Student: The target is FliW, a flagellar assembly protein from an unclassified Curtobacterium, or possibly one domain of it.

Target sequence: MTTTALTFPTPIAGLSPLRDYTLAPVPDTDGVYALQSVDRPEIRFHILNAATHIPAYQPLPNTDDLDVFVIVTAQRGHDRLHVNLLAPIVVNRTAGTAEQVILPDPDRYPLDVPLTDLIAA

Starting nanobody: QVQLVESGGGLVQAGDSLRLSCAASGRSLGALLMGWFRQAPGKERERVASIFLFFDYTDYADSVKGRFTISRDNAKRTLYLQMNTLKPEDTAVYYCAAYKGPQNKYWGQGTQVTVSS

Modelled complex:
């Protein structure tokens, strides 16, 4: 996959008015991407393709033409890598658009989950 | 695909140190996560230490925190486990593992570590 331009018709929560981003694969990884604002390049997230890494995570209906990503939260002093299951990024590659969807059930889809708990075997 | 070969196991005394190596060979590494697991006789295999390769985030079982250190050498495509202050309860077969996805999990054949009192 190559770098793709994406537009968020509704800005990501807390990041208004930023709408234009690039989605770039992280080299030497499968399913890890950088999402970076065009207008404010210091605003940059790492996101994981859920179908690639957390296939049991299927919180949305009718995703046949969509890619669902979860945001990786990597903070200093935190001893484990976490992901946000509550507010996935949904990408329509054909349209070049994306949306952050806030799910209605935080008990089922927590905001801050250790990634090893989801993929440990 | 990916082949993992562990080395460095052996018989040591309690309090000793030992360094395990895991050589990765094969096509592509693009692994999200690598780690060390161990299995003692009559027990289930347990995670010892893991590292998210791109993020450089490590995670350790409580029983080894402060004593074991996971690391890697990208140029040699080698994962290491430095085991300090070894205890008899660390006796197990140690396995190297690589995870690229739910259907792309790879395991080595294991290396025996025996810690006598």
């Amino acid at each position: 996959m190559t770098t793709t331009a994406l537009t968020f018709p509704t800005p990501i929560a807390g990041l208004s008015p930023l709408r234009d981003y690039t989605l770039a694969p992280v080299p030497d990884t499968d399913g890890v991407y950088a999402l970076q604002s065009v207008d404010r390049p210091e605003i940059r997230f790492h996101i994981l393709n859920a179908a690639t890494h957390i296939p049991a995570y299927q919180p949305l209906p009718n995703t046949d033409d969509l890619d669902v990503f979860v945001i990786v939260t990597a903070q200093r002093g935190h001893d484990r890598l976490h992901v946000n299951l509550l507010a996935p990024i949904v990408v329509n590659r054909t349209a070049g658009t994306a949306e952050q969807v806030i799910l209605p059930d935080p008990d089922r889809y927590p905001l801050d989950v250790p990634l090893t708990d989801l993929i440990a075997a | 695909q990916v082949q993992l070969v562990e080395s460095g196991g052996g018989l040591v005394q309690a309090g000793d140190s030992l360094r395990l190596s895991c050589a990765a060979s094969g096509r592509s590494l693009g692994a999200l996560l690598m780690g060390w697991f161990r299995q003692a006789p009559g027990k289930e295999r347990e995670r010892v230490a893991s590292i998210f390769l791109f993020f450089d985030y490590t995670d350790y079982a409580d029983s080894v925190k402060g004593r074991f250190t996971i690391s890697r050498d990208n140029a040699k495509r080698t994962l290491y486990l430095q085991m300090n202050t070894l205890k008899p309860e660390d006796t197990a077969v140690y396995y190297c593992a690589a995870y690229k996805g739910p259907q792309n999990k790879y395991w080595g054949q294991g290396t025996q570590v025996t810690v006598s009192s």

Where is the site?

Tutor: Numbering sequentially along each chain, it spans the target's strands around His46 and Val72, helical stretches around His53 and Ile119, and nearby loops. All structures here are computed, and each mutation's effect is inferred from those predictions, not measured.

Student: Would proline 102 to arginine, in the binder's CDR3, tighten or loosen the grip?

Tutor: Tighten it, the prediction says. Proline rests on the target's Pro55. Arginine instead makes a salt bridge with Asp30 and a backbone hydrogen bond with Thr52, which proline, lacking an amide hydrogen, could not donate. It enters the working design.

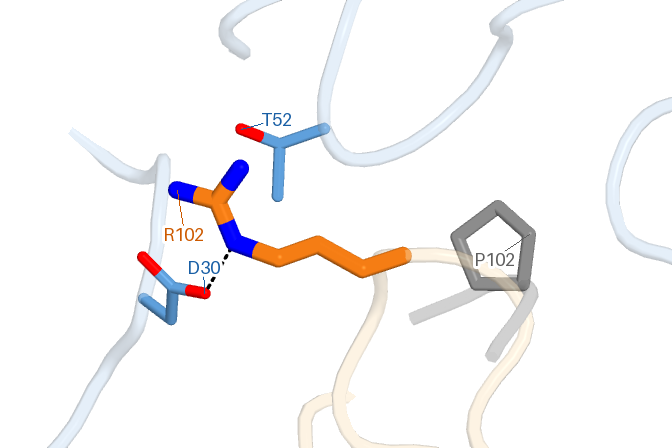
Proline 102 to arginine near target Asp30 and Thr52, with the old side chain gray, the new orange and target residues blue. These views use one predicted model apiece and draw its polar contacts as dashes; the discussion ignores those that don't recur across predictions.

Student: Does lysine 100 to arginine compromise binding?

Tutor: No, predicted binding roughly matches. Both side chains only graze the target's Asp30 and His53. Lysine stays.

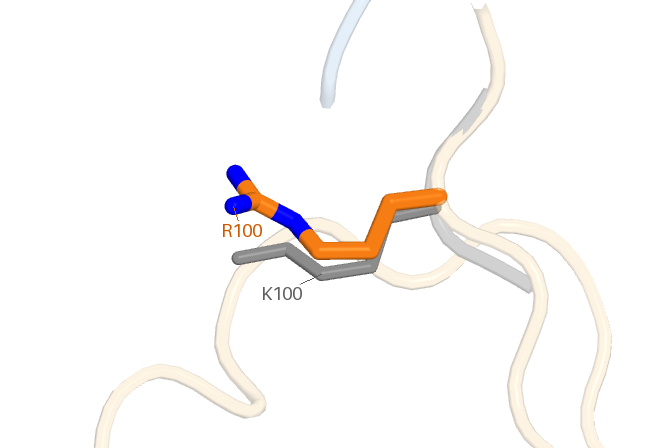
Lysine 100 to arginine, with no target residue close enough to draw.

Student: Leucine 33 to isoleucine in CDR1: keep or toss?

Tutor: Toss; predicted binding worsens sharply. Leucine lies against the target's Ile119, while isoleucine yields no reliable pose. Branching nearer the backbone may fit poorly in these surroundings.

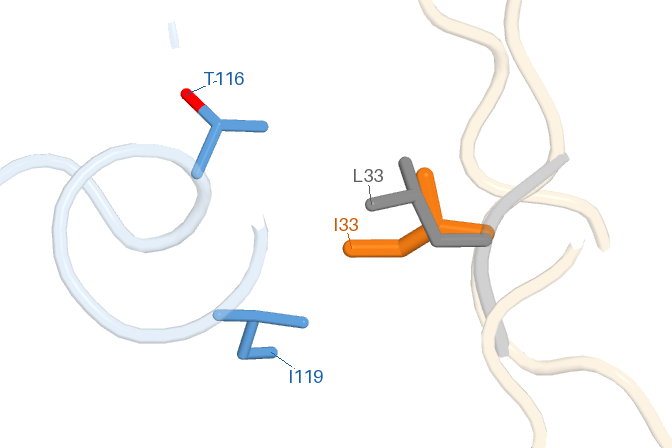
Leucine 33 to isoleucine near target Thr116 and Ile119.

Student: Would aspartate 59 to tryptophan, in CDR2, strengthen or weaken the hold?

Tutor: Weaken it greatly, as modelled. Aspartate forms a salt bridge with the target's Arg80 and a hydrogen bond to Thr116. Bulky, uncharged tryptophan is a poor substitute, and no dependable complex emerges.

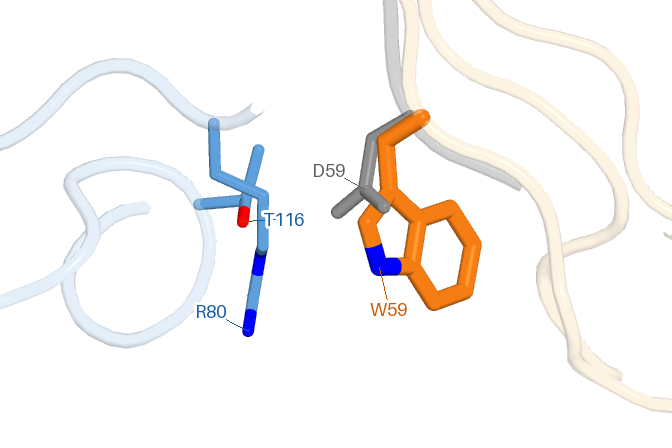
Aspartate 59 to tryptophan near target Arg80 and Thr116.

Student: Does tyrosine 99 to phenylalanine, in CDR3, hurt binding?

Tutor: No, it's a predicted improvement. The hydrogen bond to the backbone of the target's His53 goes, but the ring keeps Ile119 and adds Ala120. Nonpolar packing seems to matter more here. Phe99 joins the working design.

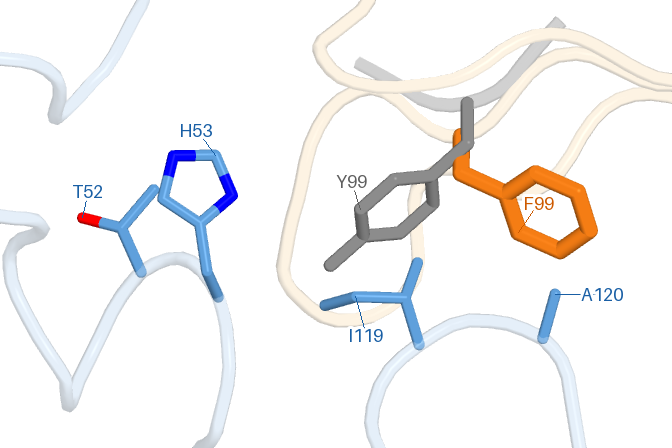
Tyrosine 99 to phenylalanine near target His53, Ile119 and Ala120.

Student: Is leucine 32 to proline, in CDR1, one to keep?

Tutor: Toss it; computed binding falls steeply. Leucine sits against the target's His53 and Ile119, whereas the proline variant cannot be placed with confidence. Proline has less reach and may distort the loop.

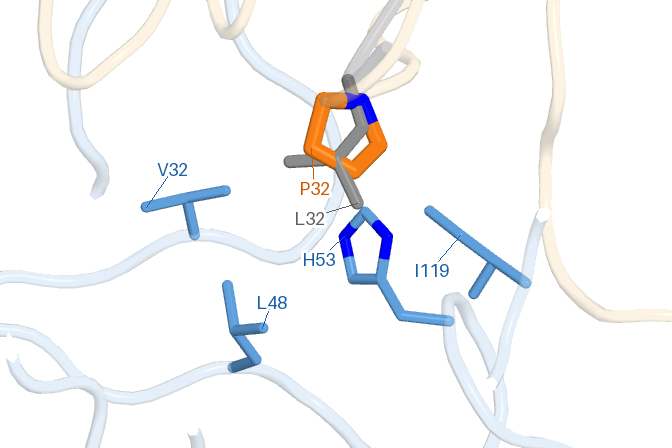
Leucine 32 to proline near target Leu48, His53 and Ile119.

Student: Would leucine 32 to glutamate tighten or loosen the grip?

Tutor: Loosen it badly, with no trustworthy pose predicted. Glutamate would put a charge against the target's Ile119. Together, these substitutions suggest a need for leucine's greasy bulk.

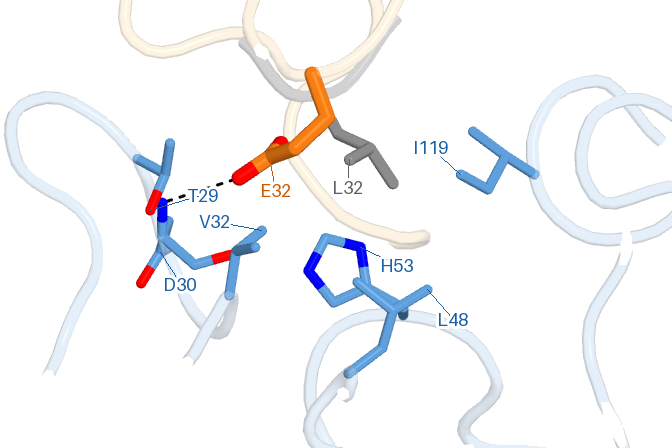
Leucine 32 to glutamate near target Asp30, Leu48, His53 and Ile119.

Student: Does glycine 101 to aspartate, in CDR3, compromise binding?

Tutor: Yes, severely in the prediction. Glycine just brushes the target's Thr52 and His53; aspartate presses on His53 and Pro55. Backbone bonding shifts nearby, and the binder's Phe55 loses the target's Val32. The snug spot may not suit a charge.

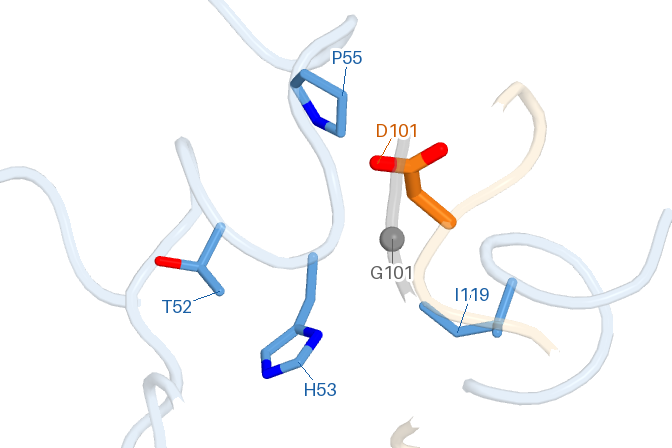
Glycine 101 to aspartate near target Thr52, His53 and Pro55.

Student: Phenylalanine 52 to asparagine, phenylalanine 54 to valine, tyrosine 57 to phenylalanine and lysine 105 to arginine together: keep or toss?

Tutor: Toss; predicted binding is far worse, with no settled pose. Beforehand, Phe52 covers the target's Leu81 and Leu115, Phe54 the patch around Val26 and His46, and Tyr57 the region around Arg80, while Lys105 has no steady partner. Lost aromatic packing in CDR2 is plausible, but no single mutation can be blamed.

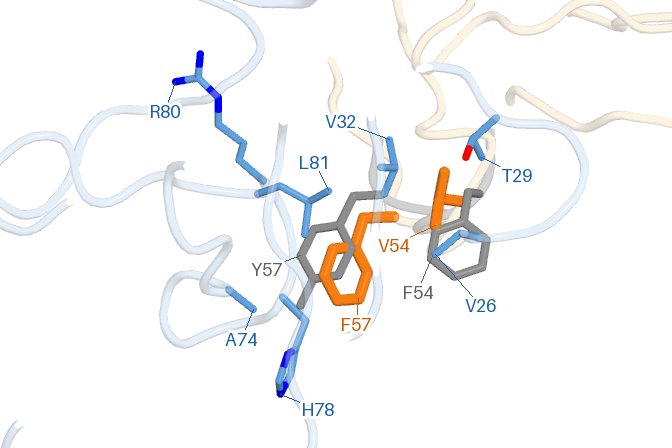
Tyrosine 57 to phenylalanine and phenylalanine 54 to valine near target Val26, Val32, Arg80 and Leu81.

Student: With Phe99 in place, would lysine 100 to arginine tighten or loosen the grip?

Tutor: Tighten it, by prediction. Where lysine skims the target's Asp30, arginine now makes a salt bridge. Phe99 is the only difference from the earlier trial, so it may alter how the loop sits. Arg100 is carried forward.

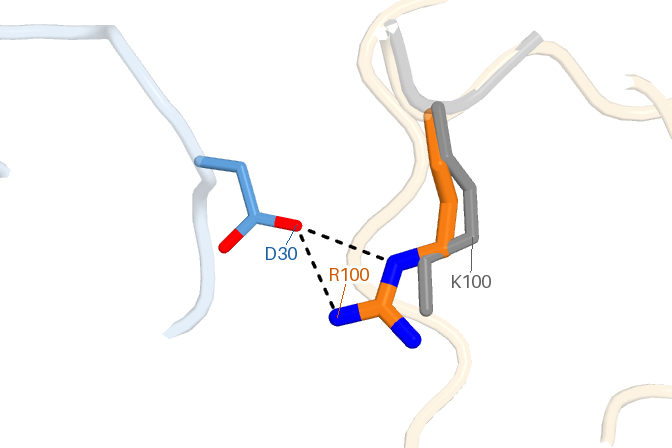
Lysine 100 to arginine near target Asp30.

Student: Does glycine 101 to tryptophan cost any binding?

Tutor: Yes, modelled binding declines. Tryptophan gains a hydrogen bond to the target's Asp30 and leans on Thr52, but the binder's Arg102 moves from Thr52 to Pro55 and Leu118. The large ring probably crowds the loop.

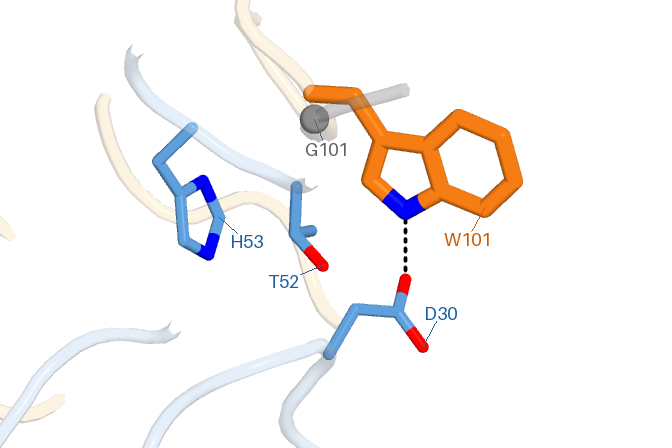
Glycine 101 to tryptophan near target Asp30, Thr52 and His53.

Student: Leucine 33 to isoleucine on the present working design: keep or toss?

Tutor: Toss; predicted binding again drops steeply. Leucine's contact with the target's Ile119 gives way to an uncertain pose, so the CDR3 changes don't rescue it.

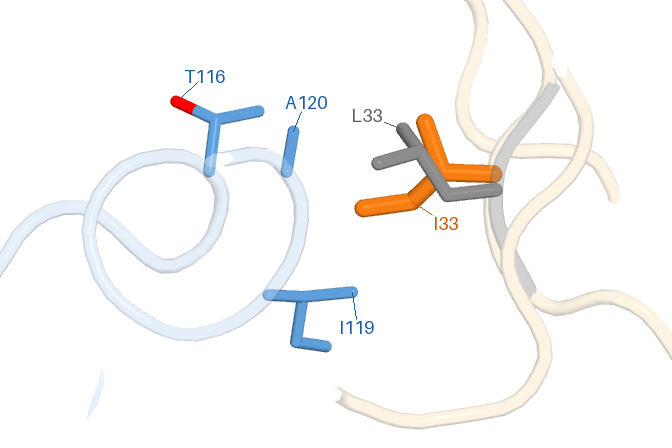
Leucine 33 to isoleucine near target Thr116, Ile119 and Ala120.

Student: Would tyrosine 57 to threonine firm up or loosen the hold?

Tutor: Loosen it, as computed. Threonine retains the target's Arg80 and Leu81 but loses Ala74 and Asp79, apparently lacking the ring's reach.

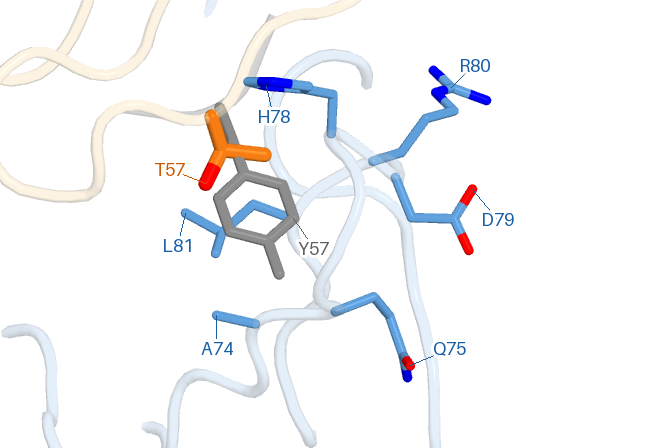
Tyrosine 57 to threonine near target Ala74, Asp79, Arg80 and Leu81.

Student: Do leucine 33 to isoleucine, serine 50 to alanine, phenylalanine 52 to methionine and phenylalanine 55 to alanine together compromise binding?

Tutor: Yes, heavily, the prediction says. Ile33 spreads over the target's Leu115, Thr116, Ile119 and Ala120, Met52 loses Leu115, and position 50 still hardly meets Thr116. Ala55 gives up the target's Val32, His46, Leu48 and Val72, only skimming Leu81. Uncovering that largely hydrophobic patch is my suspect, though it isn't tested alone.

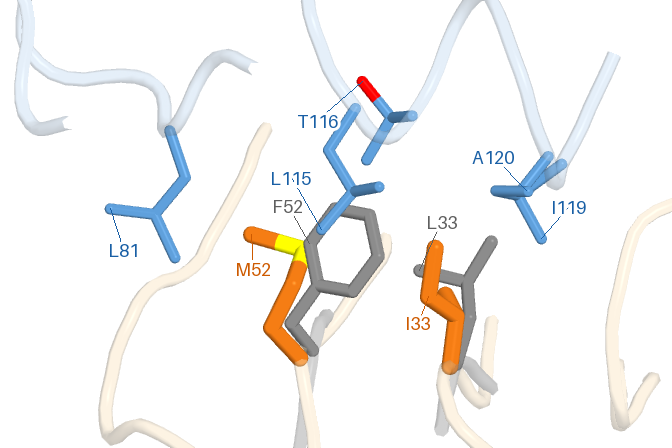
Phenylalanine 52 to methionine and leucine 33 to isoleucine near target Leu81, Leu115, Thr116 and Ile119.

Student: Leucine 33 to isoleucine, phenylalanine 52 to valine, glycine 101 to serine and glutamine 103 to glutamate together: keep or toss?

Tutor: Keep them all; predicted binding improves. Ile33 extends from the target's Ile119 to Leu115, Thr116 and Ala120, while Val52 holds Leu81 and Leu115 but releases Thr116. Ser101 settles against His53 and Pro55, and Glu103 comes within grazing distance of Pro55 and Ala56. The binder's framework Arg47 gains hydrogen bonds to the backbone of Thr116 and Ala120, although its Arg102 leaves Thr52. A smaller residue 52 may make room for isoleucine, but the credit belongs to the group.

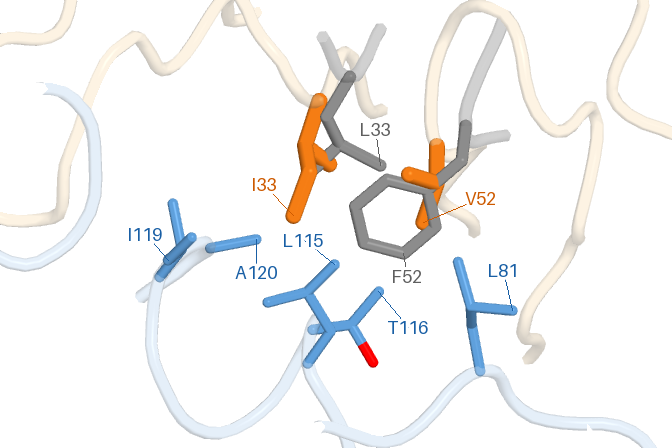
Leucine 33 to isoleucine and phenylalanine 52 to valine near target Leu81, Leu115, Ile119 and Ala120.

Student: Would serine 101 to valine tighten or loosen the grip?

Tutor: Loosen it drastically, as modelled. Serine fits against the target's His53 and Pro55; valine leaves no credible pose. As with aspartate and tryptophan, anything larger than serine seems hard to accommodate.

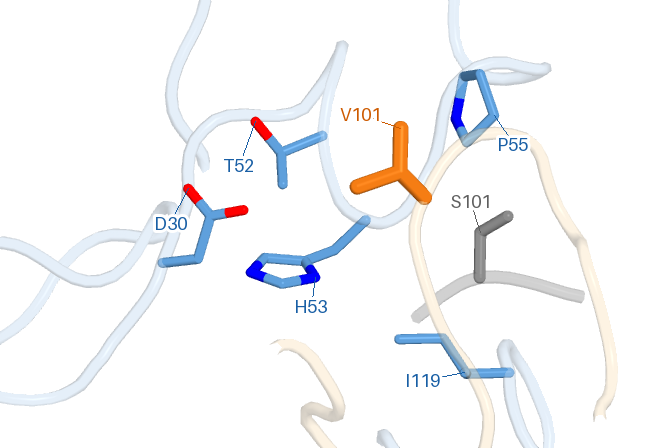
Serine 101 to valine near target Thr52, His53 and Pro55.

Student: Does lysine 105 to tryptophan, in CDR3, compromise binding?

Tutor: Yes, by a large predicted margin. Lysine now hydrogen-bonds to the backbone of the target's Ala121, whereas tryptophan merely brushes Ile119 and Ala120. The binder's Ile33 also loses Thr116 and Ala120, suggesting a wider disturbance. Lysine stays.

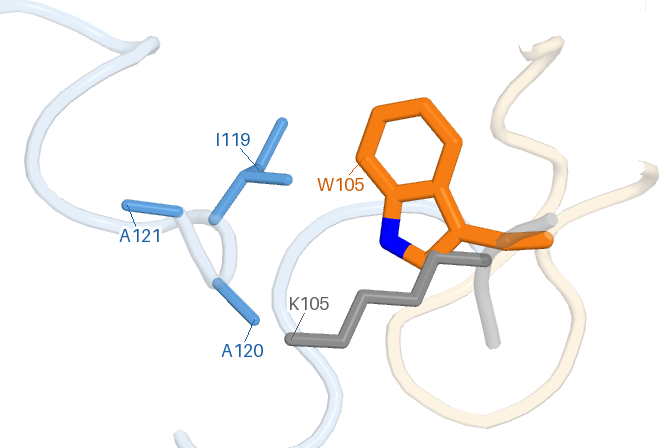
Lysine 105 to tryptophan near target Ile119, Ala120 and Ala121.

Student: Which design is best overall?

Tutor: The working design with Ile33, Val52, Phe99, Arg100, Ser101, Arg102 and Glu103. Its interface is confidently modelled, and its predicted binding is far better than the starting nanobody's.

Final sequence: QVQLVESGGGLVQAGDSLRLSCAASGRSLGALIMGWFRQAPGKERERVASIVLFFDYTDYADSVKGRFTISRDNAKRTLYLQMNTLKPEDTAVYYCAAFRSRENKYWGQGTQVTVSS

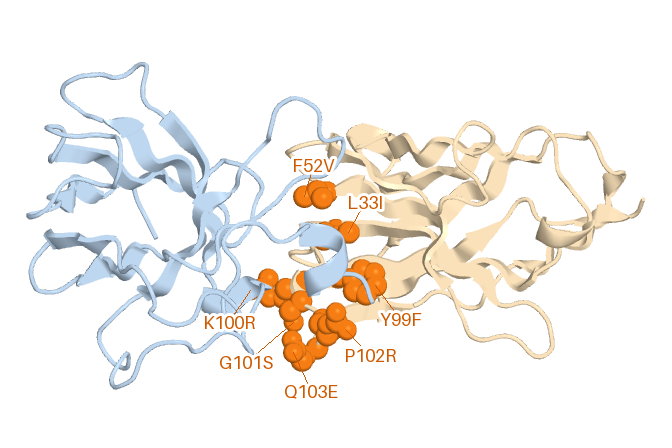
The whole final complex, with the target pale blue, the binder pale orange and side chains that differ from the start as orange spheres.

Student: What does this target want from a binder?

Tutor: The predictions favor broad hydrophobic coverage. The binder's aromatic Phe54, Phe55 and Tyr57 cover the target from Val26 across His46 to Leu81, while its nonpolar Leu32, Ile33, Val52 and Phe99 meet the stretch from Leu115 to Ala120. Isoleucine at 33 is favored only alongside its companion mutations.

Around that core, they favor matched polar partners: the binder's Asp59 for the target's Arg80, Arg100 for Asp30, and Arg47, Arg102 and Lys105 for the backbone near the target's C-terminus. Binder position 101 does best small. Avoid proline or glutamate at 32, tryptophan at 59 or 105, shrinking the ring at 57 and, less certainly, shrinking those at 54 and 55.